Biochemist: The target is a bacterial enzyme of the catechol 2,3-dioxygenase-like lactoylglutathione lyase family.

Its sequence: MLGNLDARPTLGVRDLAAARAFYEGKLGLSVKDDHMPGTVVYKAGQGELFVYESRFAGTNQATAASWNAGAELGAIVAGLRAKGVAFEHYELPGMRLEGDIHVGEGMRIAWFKDPDGNILALGAGG

The starting antibody Fv, numbered sequentially along each chain: VH: QVQLQQSGADLVRPGASVKLSCTASGFTFTSYFIHWVKQRPEQGLEWIGRIYPRDGDTKYAPKFQDKATLTADTSSNTAYLQLSSLTSEDTAVYYCGRMDKTGSWGQGTTLTVSS VL: DIVMTQSQKLMSTSVGDRVSITCKASQIVDNLFAWYQQKPGQSPKPLIYLITLRATGVPDRFTGSGSGTDFTLTINNVQSDDLADYFCLQGFQWPRTFGAGTKLELK

Structural biologist: Every structure and change in binding described here is predicted, not measured.

Biochemist: Does binding survive light W94→Y intact?

Structural biologist: No, it is predicted to weaken. The tryptophan, in CDR-L3, rests against target D33. With tyrosine there, the antibody cannot be placed reliably on the target, so there are no new contacts to explain the loss. The starting design remains our baseline.

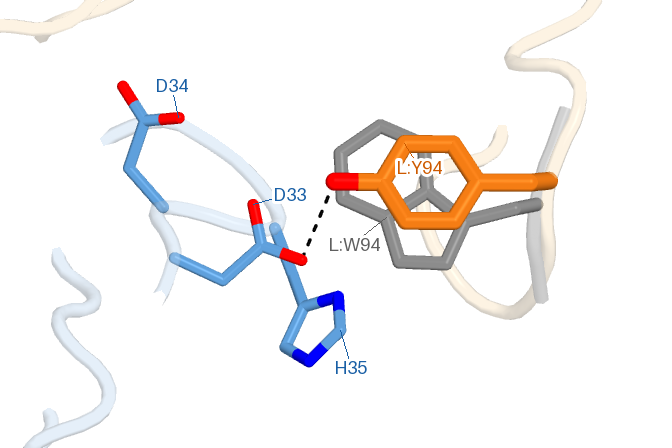
Light W94→Y beside target D33, D34 and H35, with the old side chain in gray, the new one in orange and target residues in blue. Each close-up shows one of several predicted models, with close polar atoms joined by dashes; the text counts only contacts that most of the models share.

Biochemist: Is binding enhanced by light L50→F?

Structural biologist: No, predicted binding is greatly diminished. This CDR-L2 leucine nestles among target M36, G38, T39, Y52 and E53, and the phenylalanine design has no dependable binding geometry. Both side chains are hydrophobic, so I suspect the larger, rigid ring is the wrong shape for such close surroundings. Leucine stays.

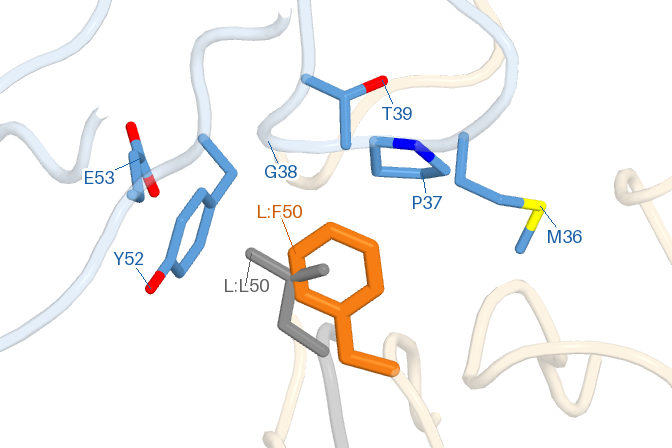
Light L50→F with target M36, P37, G38, T39, Y52 and E53.

Biochemist: Is the heavy M99→Y design a weaker or stronger partner for the target?

Structural biologist: Stronger, the prediction suggests. The methionine in CDR-H3 only grazes target D34, M36 and P37, whereas tyrosine lies against the whole loop stretch from target D34 to P37. Its broad ring probably fills space that methionine leaves loosely occupied.

Other contacts shift too. Heavy Y32 now meets target R20, and light A34 takes over from light L32 against target M36, while light R96 loses its hydrogen bond to the backbone of target H35. This design becomes the baseline.

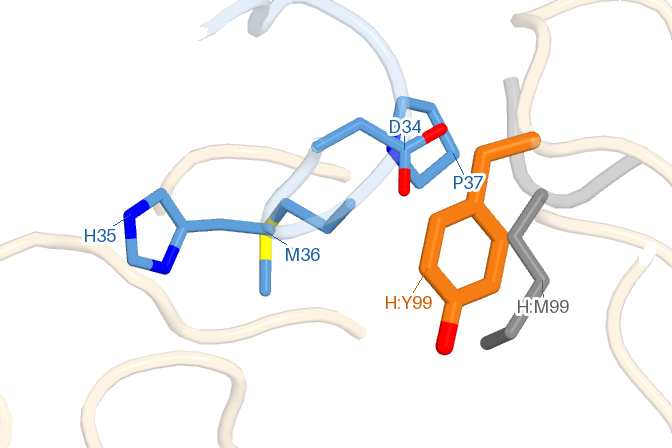
Heavy M99→Y with target D34, H35, M36 and P37.

Biochemist: Briefly: heavy D55→V and binding?

Structural biologist: It impairs predicted binding. The CDR-H2 aspartate is only just in reach of target K43, and valine makes no lasting contact with the target. Opposite charges attract even without close packing, so removing the carboxylate near that lysine may be the cost. We keep the aspartate.

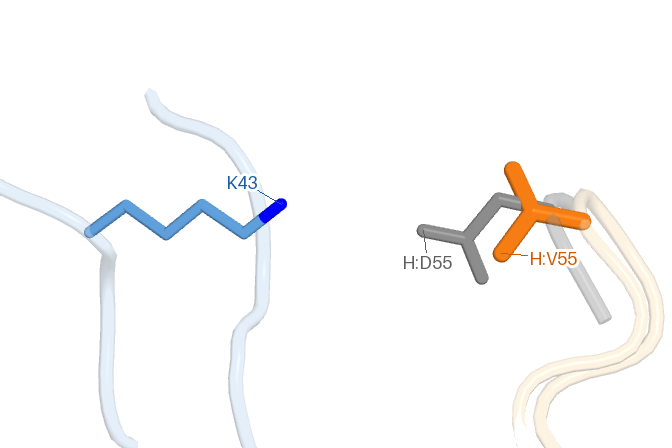
Heavy D55→V with target K43.

Biochemist: Is heavy F33→L better, worse or the same as the baseline for binding?

Structural biologist: Better, as modelled. The phenylalanine in CDR-H1 spans target V31, K32, D33 and D34, while leucine touches only target D33 and D34. A smaller footprint does not in itself explain a gain, but a compact aliphatic side chain may sit more comfortably against this loop than a ring does. Heavy L33 joins heavy Y99 in the baseline.

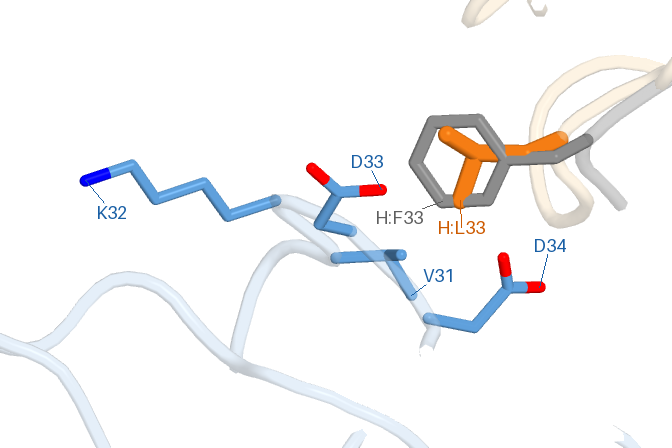
Heavy F33→L with target V31, K32, D33 and D34.

Biochemist: Does binding hold up after heavy Y52→L?

Structural biologist: Yes, and it is predicted to improve. Either residue at this CDR-H2 position leans on target V31, so the contacts leave the reason open. Valine offers a small nonpolar surface, which leucine may match more neatly than tyrosine with its flat ring and polar hydroxyl. The substitution is carried forward.

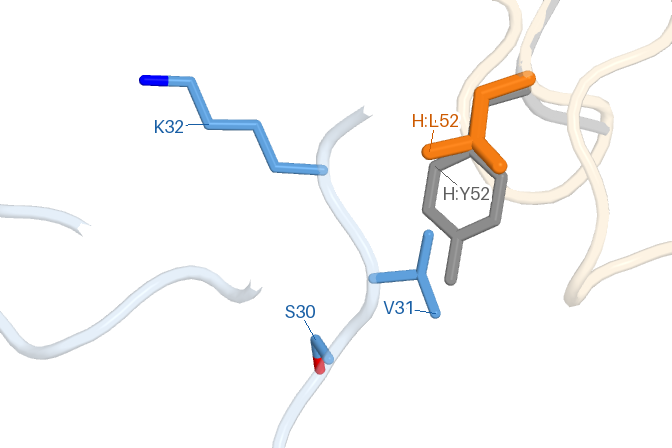
Heavy Y52→L with target S30, V31 and K32.

Biochemist: Does heavy Y32→F enhance binding?

Structural biologist: No, computed binding is essentially unaltered. This CDR-H1 ring lies against target R20 with or without its hydroxyl, which suggests that the hydroxyl contributes little. The baseline keeps its tyrosine.

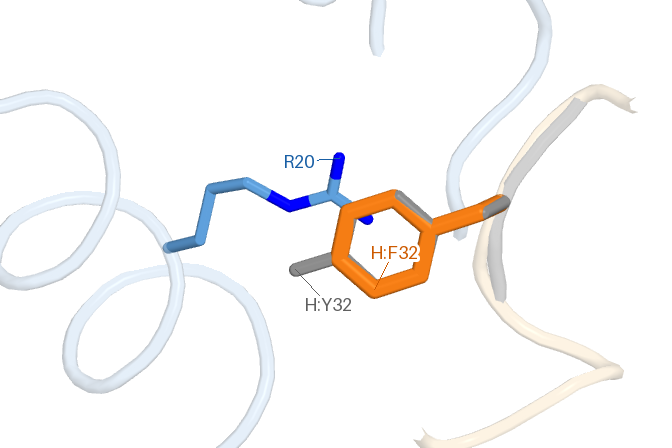
Heavy Y32→F with target R20.

Biochemist: Does light A34→Y make a weaker or stronger partner?

Structural biologist: Much weaker, it appears from the prediction. The alanine in CDR-L1 touches target M36, and the tyrosine design yields no trustworthy arrangement of the complex. Where a residue as small as alanine already reaches the target, there is probably no room for a ring, particularly with heavy Y99 against the same methionine. Alanine stays.

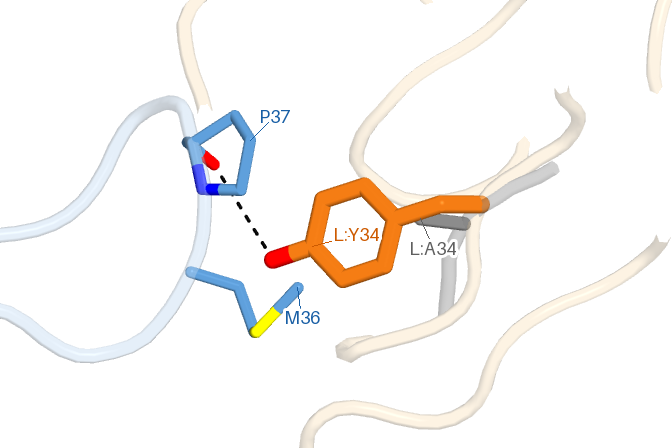
Light A34→Y with target M36 and P37.

Biochemist: In brief, what does light G91→R do to binding?

Structural biologist: It is predicted to impair it severely. The glycine in CDR-L3 hydrogen-bonds through its backbone to target H35. With arginine, the way the antibody docks is uncertain. My inference is that having no side chain lets this backbone approach the histidine, and that a long, charged one gets in the way. The baseline is unchanged.

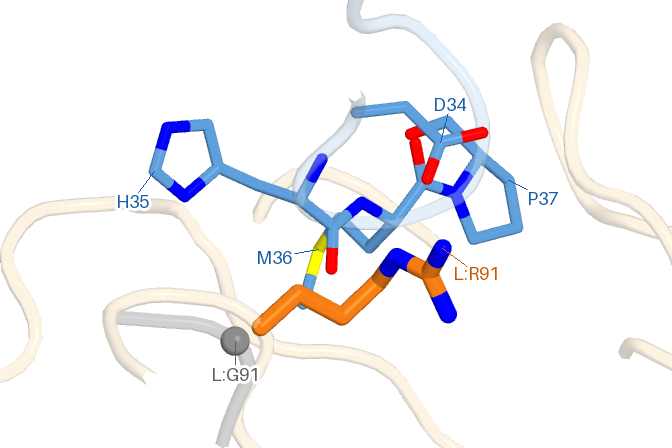
Light G91→R, with the variant laid onto the earlier design's pose, beside target D34, H35, M36 and P37.

Biochemist: Can you tell me whether heavy Y32→N binds better than, worse than or the same as the baseline?

Structural biologist: About the same, by prediction. Tyrosine's packing against target R20 gives way to a hydrogen bond from asparagine to that same arginine. Since tyrosine, phenylalanine and asparagine fare alike, either the two kinds of contact are of similar value or this position matters little. Tyrosine is retained.

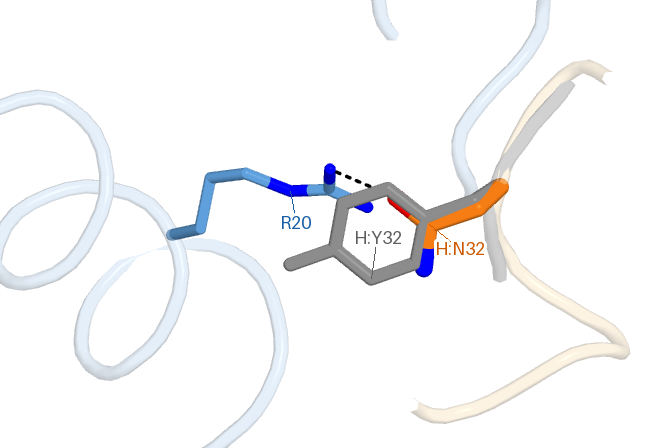
Heavy Y32→N with target R20.

Biochemist: Does binding come through the reversal, heavy L33→F, intact?

Structural biologist: No, modelled binding weakens. Phenylalanine again reaches target V31 and K32 as well as D33 and D34. Elsewhere, light R96 gains a salt bridge to target D33, but heavy D55 loses the one it makes to target K43 in the current baseline. The ring may nudge the neighboring loops into a less favorable fit. Leucine comes out ahead whether heavy position 52 holds tyrosine or leucine, and it stays.

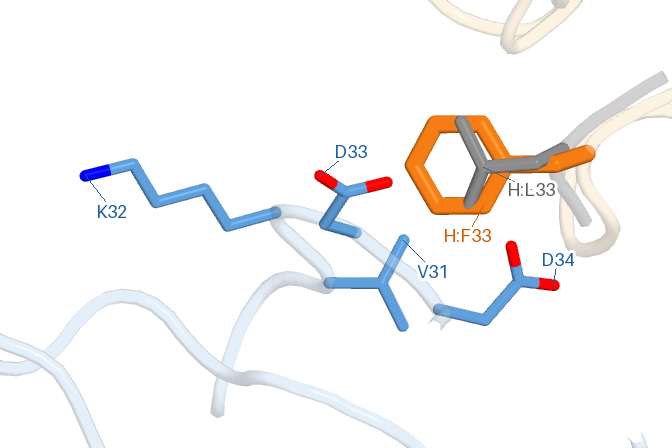
Heavy L33→F with target V31, K32, D33 and D34.

Biochemist: On the present baseline, is binding enhanced by light W94→Y?

Structural biologist: No, it is predicted to be essentially unaltered. Tyrosine preserves tryptophan's packing against target D33 and adds a hydrogen bond to it, while light R96 loses its hydrogen bond to target H35. The gain and loss may cancel. The same substitution is unfavorable in the starting design, so its effect seems to depend on the rest of the interface. We keep tryptophan.

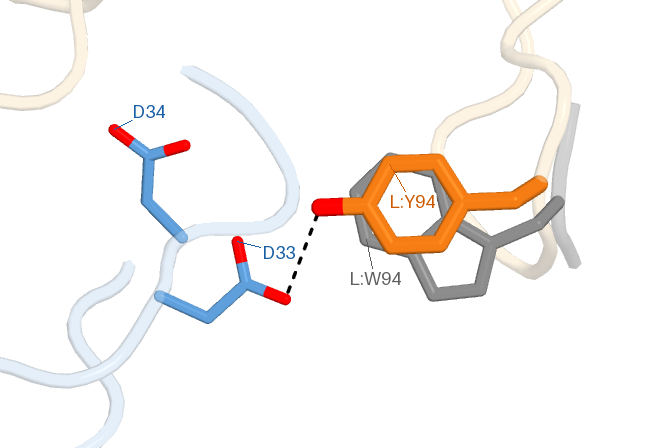
Light W94→Y with target D33 and D34.

Biochemist: Is the heavy L33→H design a weaker or stronger partner?

Structural biologist: Weaker, going by the prediction. Histidine contacts target D33 and D34 just as leucine does, but heavy L52 comes away from target V31. Histidine might seem a natural match for aspartates, yet it is mostly uncharged at neutral pH. Taken with phenylalanine, it suggests that rings fit here less well than leucine, which remains in the baseline.

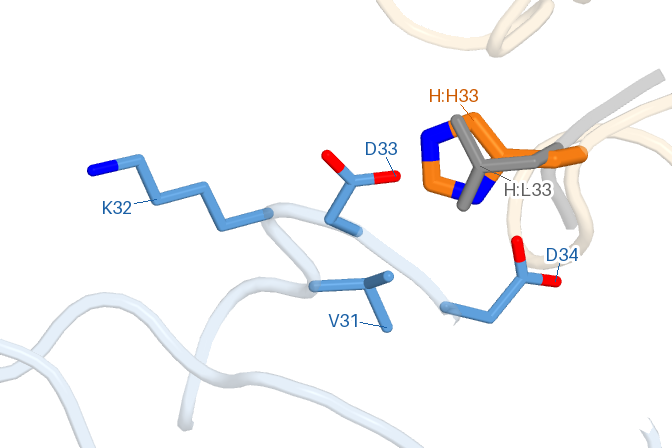
Heavy L33→H with target V31, K32, D33 and D34.

Biochemist: Briefly: light F33→L and binding?

Structural biologist: No appreciable effect is predicted. Both phenylalanine and leucine at this CDR-L1 position merely brush target M36, so the target probably senses little of the difference. The substitution is not carried forward.

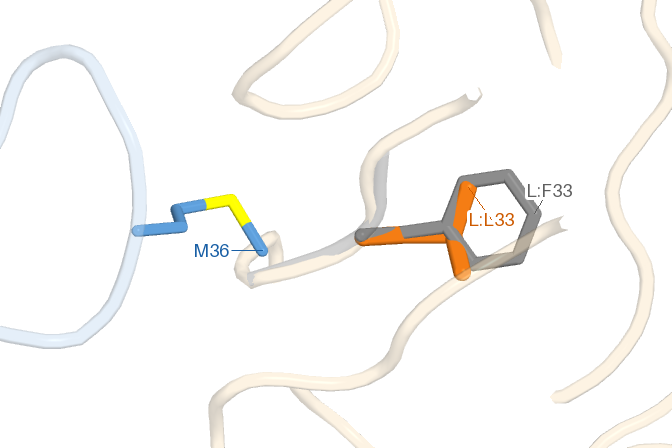
Light F33→L with target M36.

Biochemist: Is light Y49→K better, worse or the same as the baseline?

Structural biologist: Worse for predicted binding. This framework tyrosine lies against target P37, G38 and E53 and hydrogen-bonds to the glutamate. Lysine forms a salt bridge with target E53, but of that packing it keeps only target P37. Light L89 gains contact with target M36, while heavy K101 loses its own salt bridge to target E53 and heavy L52 parts from target V31. The new charge pair seems simply to displace an existing one, at the price of the ring's packing. Tyrosine stays.

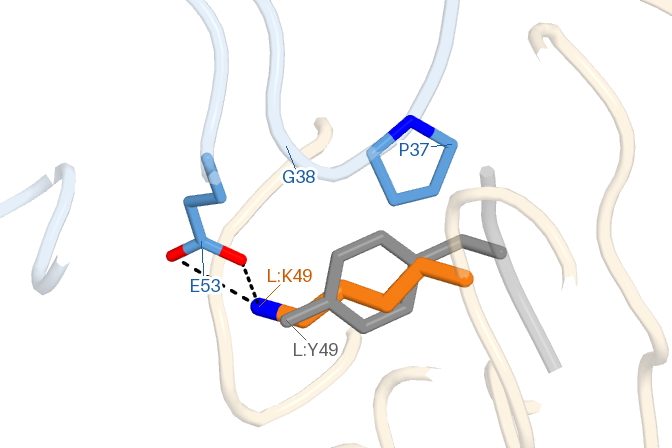
Light Y49→K with target P37, G38 and E53.

Biochemist: Which design is best overall?

Structural biologist: The one combining heavy M99→Y, heavy F33→L and heavy Y52→L with the original light chain. It is predicted to bind far better than the starting design, and its interface is modelled with confidence.

Its sequence: VH: QVQLQQSGADLVRPGASVKLSCTASGFTFTSYLIHWVKQRPEQGLEWIGRILPRDGDTKYAPKFQDKATLTADTSSNTAYLQLSSLTSEDTAVYYCGRYDKTGSWGQGTTLTVSS VL: DIVMTQSQKLMSTSVGDRVSITCKASQIVDNLFAWYQQKPGQSPKPLIYLITLRATGVPDRFTGSGSGTDFTLTINNVQSDDLADYFCLQGFQWPRTFGAGTKLELK

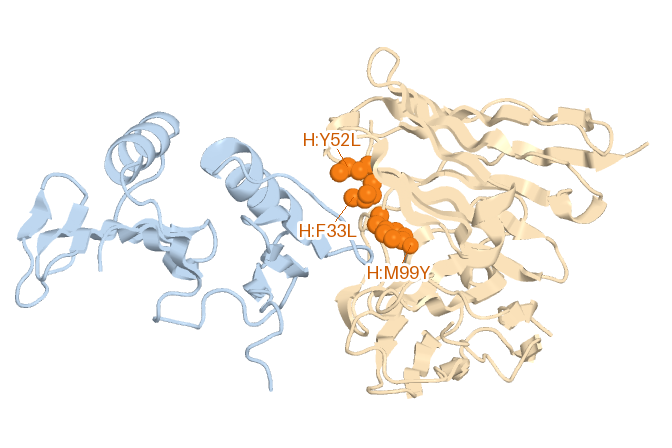
The whole final complex, with the target in pale blue, the binder in pale orange and side chains that differ from the start as orange spheres.

Biochemist: What does this target want from a binder?

Structural biologist: The predictions favor a close fit along the target loop from V31 to G38. That means tyrosine at heavy 99 to cover target D34 through P37, leucine at heavy 33 against target D33 and D34, and leucine at heavy 52 against target V31. Light Y49 and light L50 supply a ring and an aliphatic side chain around target M36 to T39 and E53.

Charged and polar partners surround that packing. Heavy R50 pairs with target D33, heavy D55 with target K43, and heavy K101 with target E53. Heavy H35 hydrogen-bonds to target D34, and light R96 and the light G91 backbone to target H35. Of these, only heavy D55 and light G91 are probed by substitution, so the case for the others rests on modelled contacts. Heavy 32 and light 33 tolerate the alternatives tried, as does light 94 in the final background.

The predictions argue most strongly against added bulk at light A34, L50 and G91. They also disfavor rings at heavy 33, valine in place of the charged heavy D55, and trading the light Y49 ring for another lysine near target E53. They favor a side chain sized to each site, even when a larger one would touch more of the target.